Designing a minibinder against a bacterial DUF5678 domain-containing protein

The starting design was a helical minibinder of 84 residues, modelled against a bacterial DUF5678 domain-containing protein. Nothing was measured experimentally: all structures and binding effects were computational predictions.

Target sequence: MTQLTPKQPPRRGRIFPERTLSPEELARRKAEDEAFDQRCWAIFERVRPELIQEHYGWYVGVEPDSGDYFIDADRMQAHKKVLEKYPNTDHFVYCLNETGTTGRI

Starting binder sequence: SGRFFYELMKVAMNPKATKKDVVAVLKKNPDKIPSQEARDALEDVVDALPDDIPAKKLVKLVFKILAKYGQKRYAYENLNFLNQ

Predicted starting complex, target first:
Amino acid sequence: MTQLTPKQPPRRGRIFPERTLSPEELARRKAEDEAFDQRCWAIFERVRPELIQEHYGWYVGVEPDSGDYFIDADRMQAHKKVLEKYPNTDHFVYCLNETGTTGRI
Amino acid sequence: SGRFFYELMKVAMNPKATKKDVVAVLKKNPDKIPSQEARDALEDVVDALPDDIPAKKLVKLVFKILAKYGQKRYAYENLNFLNQ
């Protein structure tokens, strides 16, 4: 009995439902992402001057719906602190430095 | 999205995690993929890689794709973290 070689299956739809997003939907998603980024950044800019002298290089997780923030020297712990209090919303994590980021030029 | 990237990084940091664990995170977060081009590229990469690939290697590729098509700033931060 010959072992059947599997036919090459379709390569799309295995992870994500197949669909084409309209240009309008793509623009809306981009605007929503930019608005989320701006809301998070506003919180970070407000708290950075208060924190940066004593915690330079630490991480700040910000949750924009509540306005809360959490700090930790470890990036993963900053994420975890946000998720422990706000498990159903999204957040962003910044580095406490002049740019809010690490390592990128 | 910090939630999505946190889930990917947790999988990447687990030395026993493989392709199936990364795919599970992707399947749970379709809204976090910024474009059809990114979704197509992710499916192409997943199809091309062996099932037992260490998750960290696949997550690095995921971050590169996401940086190319959308969330460049955040993806580079997490990629830099994984490379340290």
């Amino acid at each position: 009995m010959t072992q059947l070689t599997p036919k090459q299956p379709p390569r799309r739809g295995r992870i994500f439902p197949e669909r084409t997003l309209s240009p309008e939907e793509l623009a809306r998603r981009k605007a929503e992402d930019e608005a989320f980024d701006q809301r998070c950044w506003a919180i970070f800019e407000r708290v950075r001057p208060e924190l940066i002298q004593e915690h330079y290089g630490w991480y700040v997780g910000v949750e924009p719906d509540s306005g809360d923030y959490f700090i930790d020297a470890d990036r993963m712990q900053a994420h975890k602190k946000v998720l422990e209090k706000y498990p159903n919303t999204d957040h962003f994590v910044y580095c406490l430095n002049e740019t809010g980021t690490t390592g990128r030029i | 999205s910090g939630r999505f990237f946190y889930e990917l990084m947790k999988v990447a940091m687990n030395p026993k995690a493989t392709k199936k664990d990364v795919v599970a995170v992707l399947k749970k977060n379709p809204d976090k993929i910024p474009s059809q081009e990114a979704r197509d590229a992710l499916e192409d990469v997943v199809d091309a890689l062996p099932d037992d690939i260490p998750a960290k290697k696949l997550v690095k590729l995921v971050f590169k794709i996401l940086a190319k098509y959308g969330q460049k700033r955040y993806a580079y931060e997490n990629l830099n973290f994984l490379n340290q």

The binder met the target in three areas. Its N-terminus and helix 1 hydrogen-bonded to target D90 and H91 and laid Y6 against the target helix bearing M76, H79 and L83. Helices 2 and 3 gathered around target I15 and F16, in an arginine-rich loop. On helix 5, Y74 rested against target F92, while E77 and F81 met target R75. Each variant was made from, and compared with, the best design so far, called the reference.

1. The swap E77D, in helix 5, was predicted to boost binding. Like the glutamate, the aspartate formed a salt bridge with target R75 and hydrogen bonds with T102, and binder F81 now reached target Y59. A side chain shorter by one methylene may have let the helix settle closer without giving up its polar contacts. This variant became the reference.

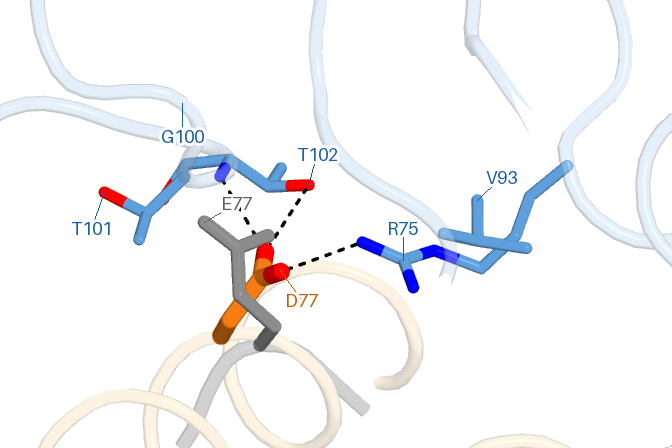
E77D beside target R75, T101 and T102, with the old side chain in gray, the new one in orange and target residues in blue. These views use one predicted model apiece and draw its polar contacts as dashes; the text counts only contacts that most of the models share.

2. With Y74E, also in helix 5, computed binding went down sharply. The tyrosine had rested against target F92, which the glutamate only grazed. The binder shifted: G2 lost its backbone hydrogen bonds to target D90 and H91, while R3 left target L83 for F36 and a salt bridge with D90. In this design, the aromatic contact apparently helped hold the pose. The swap was dropped.

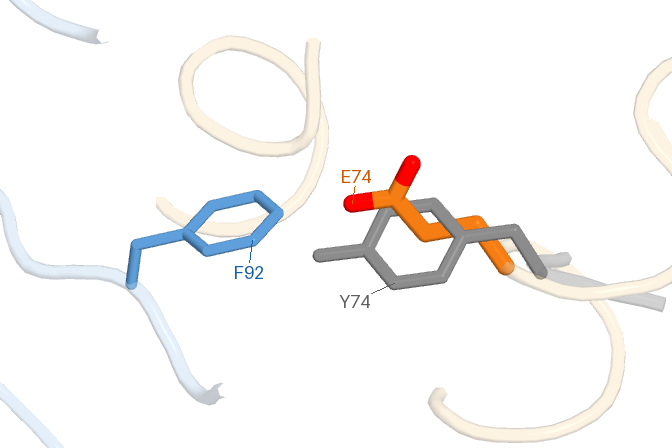
Y74E near target F92, with the old binder laid onto the new pose.

3. Y6N in helix 1 and R73N in helix 5 were together predicted to diminish binding greatly. Y6 had covered target M76, H79, K80 and L83, whereas N6 hydrogen-bonded to the target H91 backbone in a shifted pose. R73 had only brushed target T101 and I105, and N73 found no lasting partner. Losing the ring seemed the likelier cause, although the pair could not separate the two effects. Neither swap was kept.

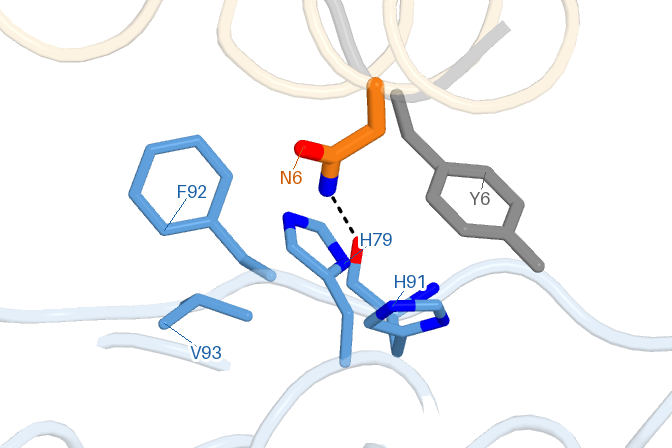
Y6N among target H79, H91, F92 and V93, with the old binder laid onto the new pose.

4. S1M, at the binder's N-terminus, left computed binding about the same. Serine had skimmed target D90, H91 and F92, while methionine lay against F92 and bonded to D90 through its backbone. Elsewhere, binder K10 lost contact with target M76, and such gains and losses may have cancelled. The reference kept S1.

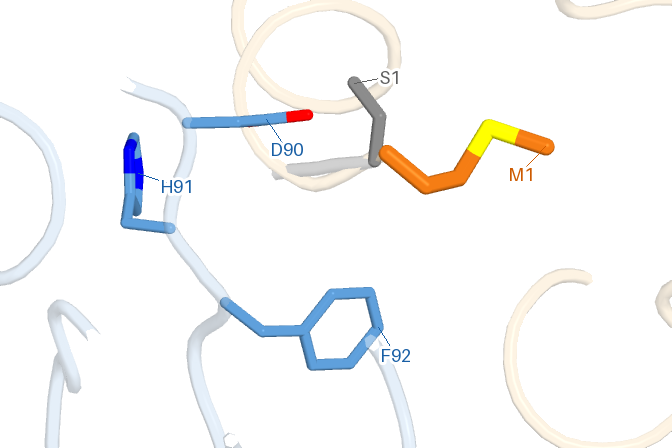
S1M beside target D90, H91 and F92.

5. Computed binding went down with Y6S in helix 1. Like asparagine, serine traded the ring's broad contact with the target helix for a hydrogen bond to the target H91 backbone. The binder moved, and G2 again lost its hold on target D90 and H91. This single swap suggested that a small polar group could not replace the surface tyrosine buried, and Y6 stayed.

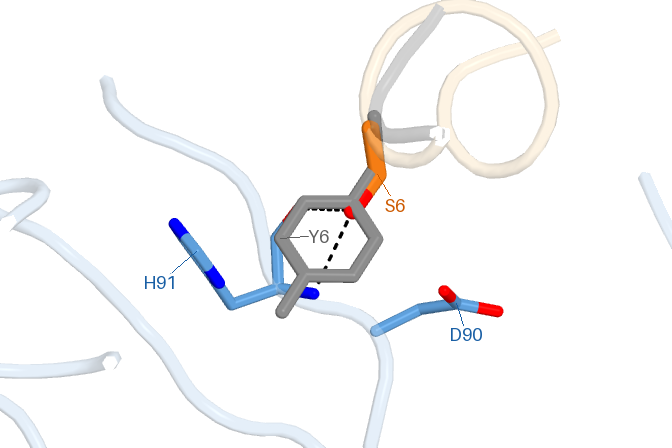
Y6S near target D90 and H91, with the old binder laid onto the new pose.

6. G2S, at the start of helix 1, was predicted to diminish binding. Serine preserved glycine's backbone bonds to target D90 and H91, added a hydrogen bond to H91 and touched F92. These local gains did not explain the result. Making room for a side chain may have nudged the helix, since binder Y6 lost contact with target K80. Glycine was retained.

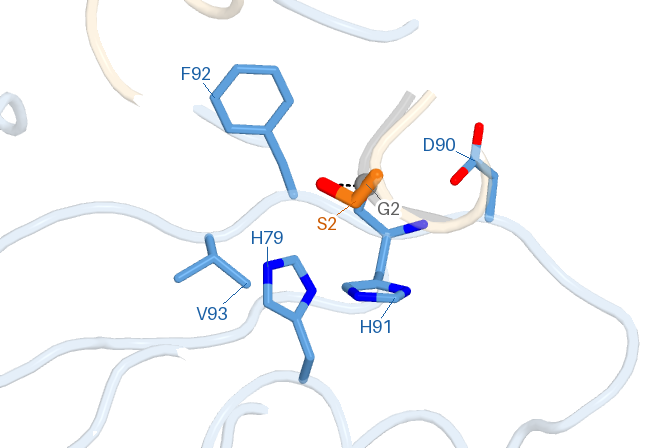
G2S among target H79, D90, H91 and F92.

7. Pairing V46R in helix 3 with F81W in helix 5 made computed binding go up. R46 kept valine's contact with target I15 and hydrogen-bonded to the G13 backbone, despite approaching the positive target R12. The larger ring of W81 added target M76 to phenylalanine's contacts with Y59, R75 and T102. Binder D40, meanwhile, lost its salt bridge to target R12. Either swap could have supplied the net gain, and both entered the reference.

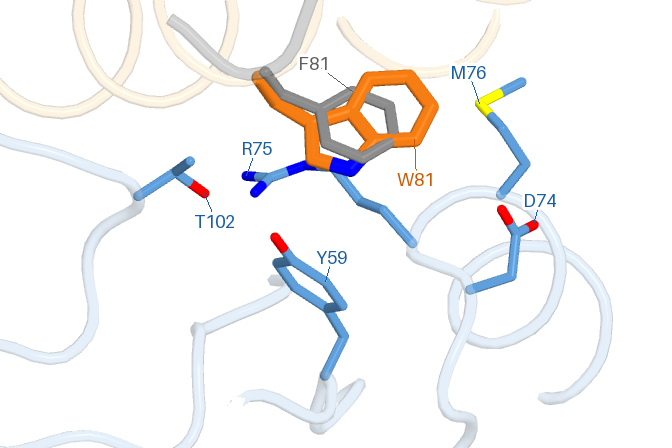
F81W among target Y59, R75, M76 and T102.

8. Y74E, tried on the updated reference, was predicted to diminish binding severely. Here tyrosine had both touched target F92 and hydrogen-bonded to the V93 backbone, while glutamate made no stable contact. The binder slid again, losing the backbone bonds of G2 as R3 engaged target D33, F36 and D90. The variant was set aside.

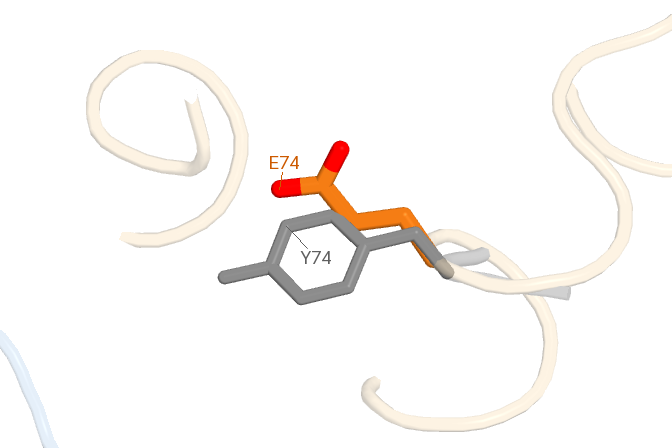
Y74E, with the old binder laid onto the new pose.

9. Computed binding went down when L42I was made in helix 3. Both isomers lay against target F16, so the contacts offered no clear explanation. Isoleucine branches closer to the backbone and favors helices less than leucine, either of which might have mattered. The reference kept L42.

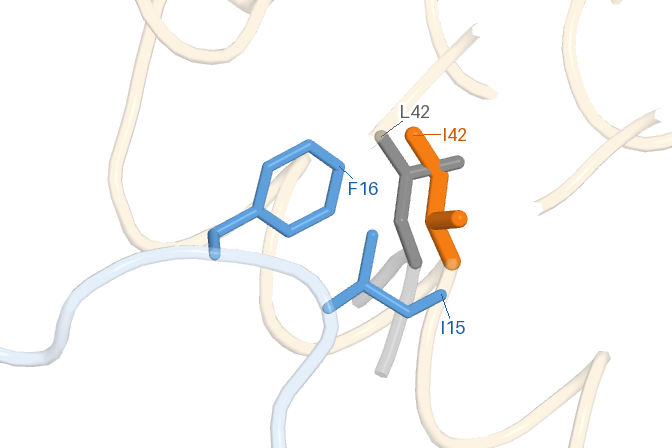
L42I beside target I15 and F16.

10. R3V, in helix 1, was predicted to boost binding. Arginine had reached target L83 and the backbones of P87 and T89, whereas valine kept only the close contact and backbone hydrogen bond with D90. Farther away, binder E43 gained a salt bridge with target R14. Because R3 had found other partners in the shifted poses, removing it may have disfavored a competing arrangement. V3 was carried forward.

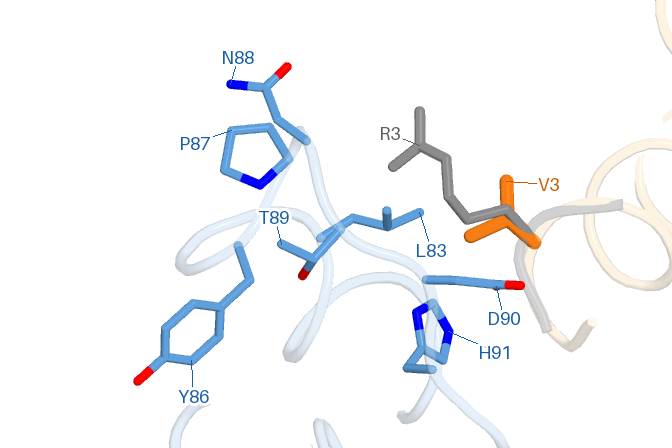
R3V among target L83, P87, T89 and D90.

11. Y74E was then made on the reference containing V3, and computed binding went up. Glutamate maintained tyrosine's contact with target F92, the pose held, and binder D31 gained a salt bridge with target R29. Only R3V distinguished this design from variant 8, so the effect at position 74 depended on position 3. Plausibly, once no arginine drew helix 1 toward target D33 and F36, the tyrosine was no longer needed to hold the pose. E74 joined the reference.

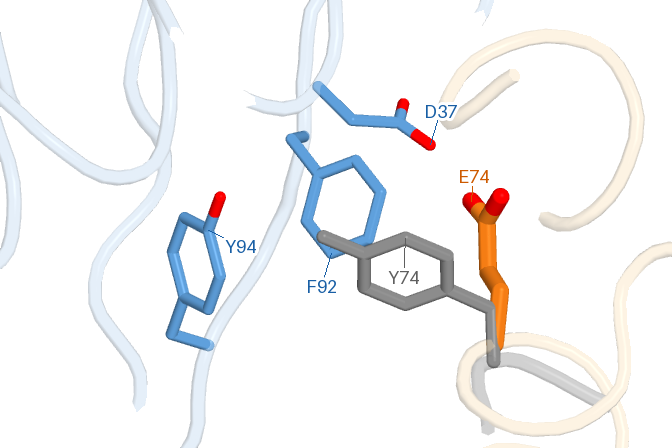
Y74E beside target D37, F92 and Y94.

12. The N-terminal swap S1E was predicted to diminish binding strongly. Serine had made only glancing contacts. Glutamate formed a backbone hydrogen bond to target D90 but brought its negative charge close to both D33 and D90, and binder V3 lost its snug contact with D90. Charge repulsion probably contributed, and the swap was rejected.

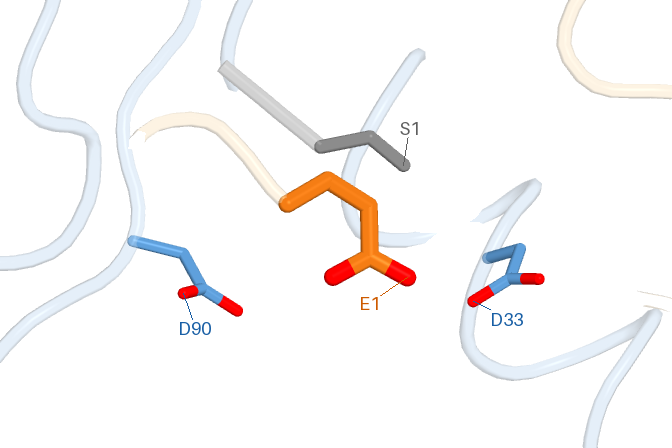
S1E near target D33 and D90.

13. With S1I at the same position, computed binding went down steeply. Isoleucine replaced serine's light contacts with a backbone bond to target D90 and packing against F92, much as methionine had done without penalty on an earlier reference. Binder P30 and R39 also lost their contacts with target P17. The local contacts did not account for the drop, which might have reflected the branched shape or the changed background. S1 remained.

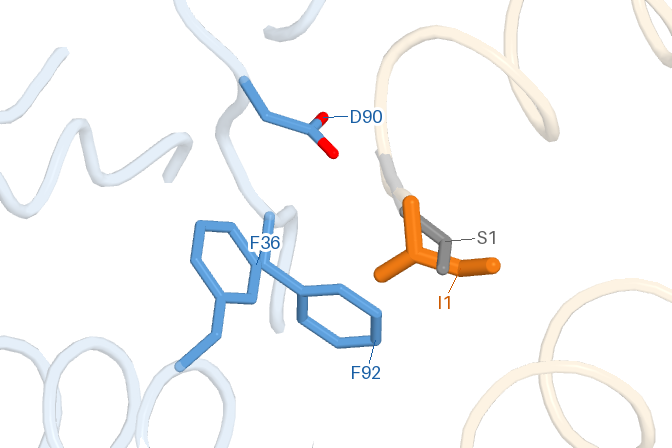
S1I beside target F36, D90 and F92.

14. K27G, in helix 2, was predicted to diminish binding. Lysine had leaned against target I15, presumably through the hydrocarbon part of its side chain, and glycine scarcely reached it. Less cover for I15 and a more flexible helix were both plausible costs. The swap was not kept.

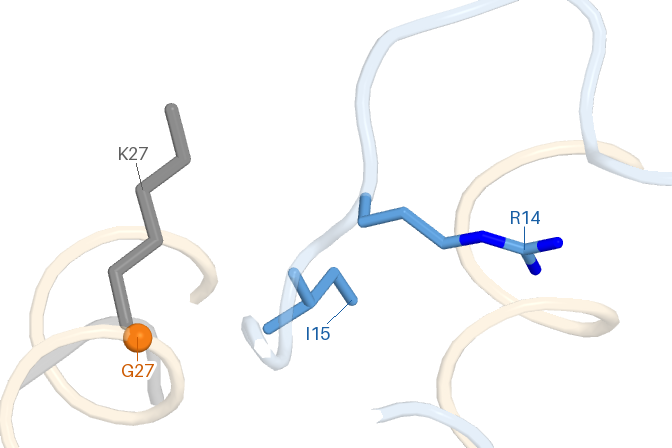
K27G near target R14 and I15.

15. Computed binding went far down with G2N in helix 1. Glycine had bonded through its backbone to target D90 and H91, but the variant could not be placed reliably, so its contacts were unknown. Together with G2S, this suggested that the close backbone approach left little room for a side chain. The reference was unchanged.

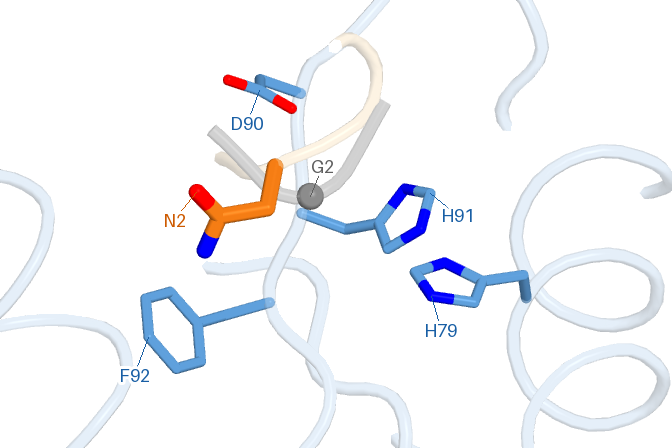
G2N near target H79, D90, H91 and F92, with the variant laid onto the earlier design's pose.

16. Two loop swaps, D51Y and Q71K, were jointly predicted to boost binding. Y51 gave up aspartate's salt bridge with target R12 and had no persistent partner. K71 formed a salt bridge with target D33, where glutamine had made no lasting contact. Binder L26 also gained contact with target I15. The new charge pair was an appealing explanation, but neither swap was tested alone. Both were adopted.

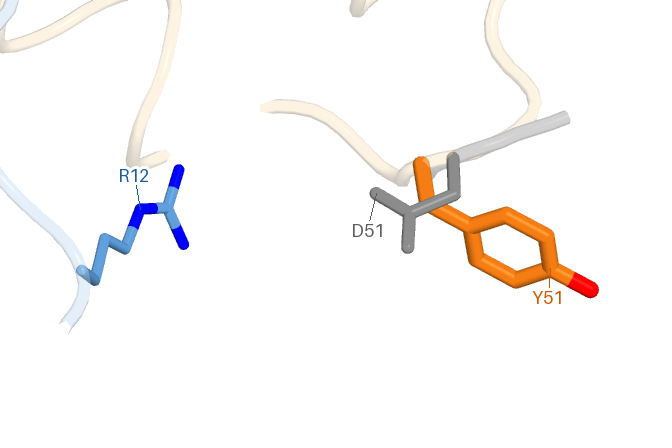
D51Y near target R12.

17. V23S, in helix 2, made no appreciable difference to computed binding. Valine had sat against target I15, which serine hardly met. New salt bridges elsewhere, from binder K32 to target D90 and from binder E43 and D44 to target R11, may have offset the loss. The reference kept V23.

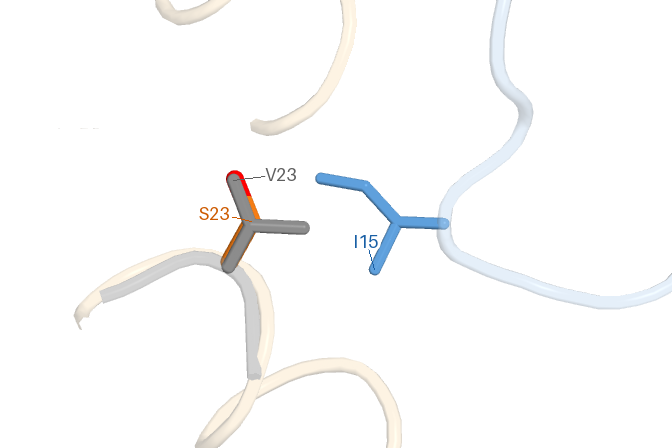
V23S beside target I15.

The best design overall was variant 16, which carried R3V, V46R, D51Y, Q71K, Y74E, E77D and F81W. Its predicted binding was far stronger than that of the starting design, and its interface was modelled with confidence.

Final binder sequence: SGVFFYELMKVAMNPKATKKDVVAVLKKNPDKIPSQEARDALEDVRDALPYDIPAKKLVKLVFKILAKYGKKREAYDNLNWLNQ

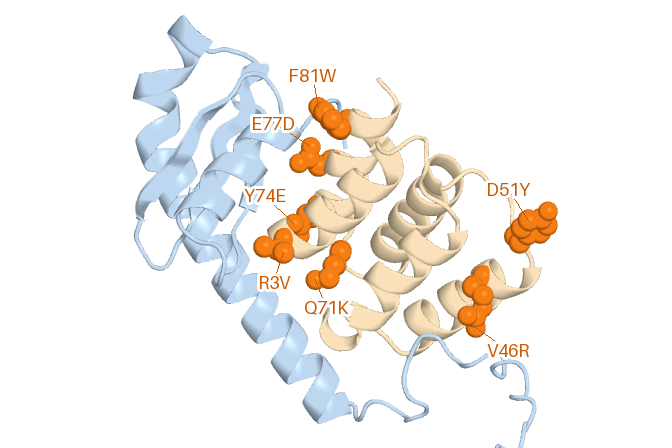
The whole final complex, with the target in pale blue, the binder in pale orange and side chains that differ from the start as orange spheres.

For this target, the predictions favored a binder whose helix 1 began close against target D90 and H91, with serine at position 1, glycine at 2 and valine rather than arginine at 3. They favored a large aromatic side chain at position 6, where tyrosine spanned target M76, H79, K80 and L83.

Around target I15 and F16, the predictions favored hydrocarbon cover from binder K27 and L42, while position 23 tolerated serine. Binder E43, which was never varied, held that loop's backbone and paired with target R14. On helix 5, the preferred partner for target R75 and T102 was the short acid D77. The broad ring of W81 was favored jointly with R46, and K71, opposite target D33, jointly with Y51.

The predictions argued against glutamate or isoleucine at binder position 1, serine or asparagine at 2, small polar residues at 6, glycine at 27 and isoleucine at 42. Facing target F92, they favored tyrosine at position 74 while R3 was present, and glutamate only once valine had replaced that arginine.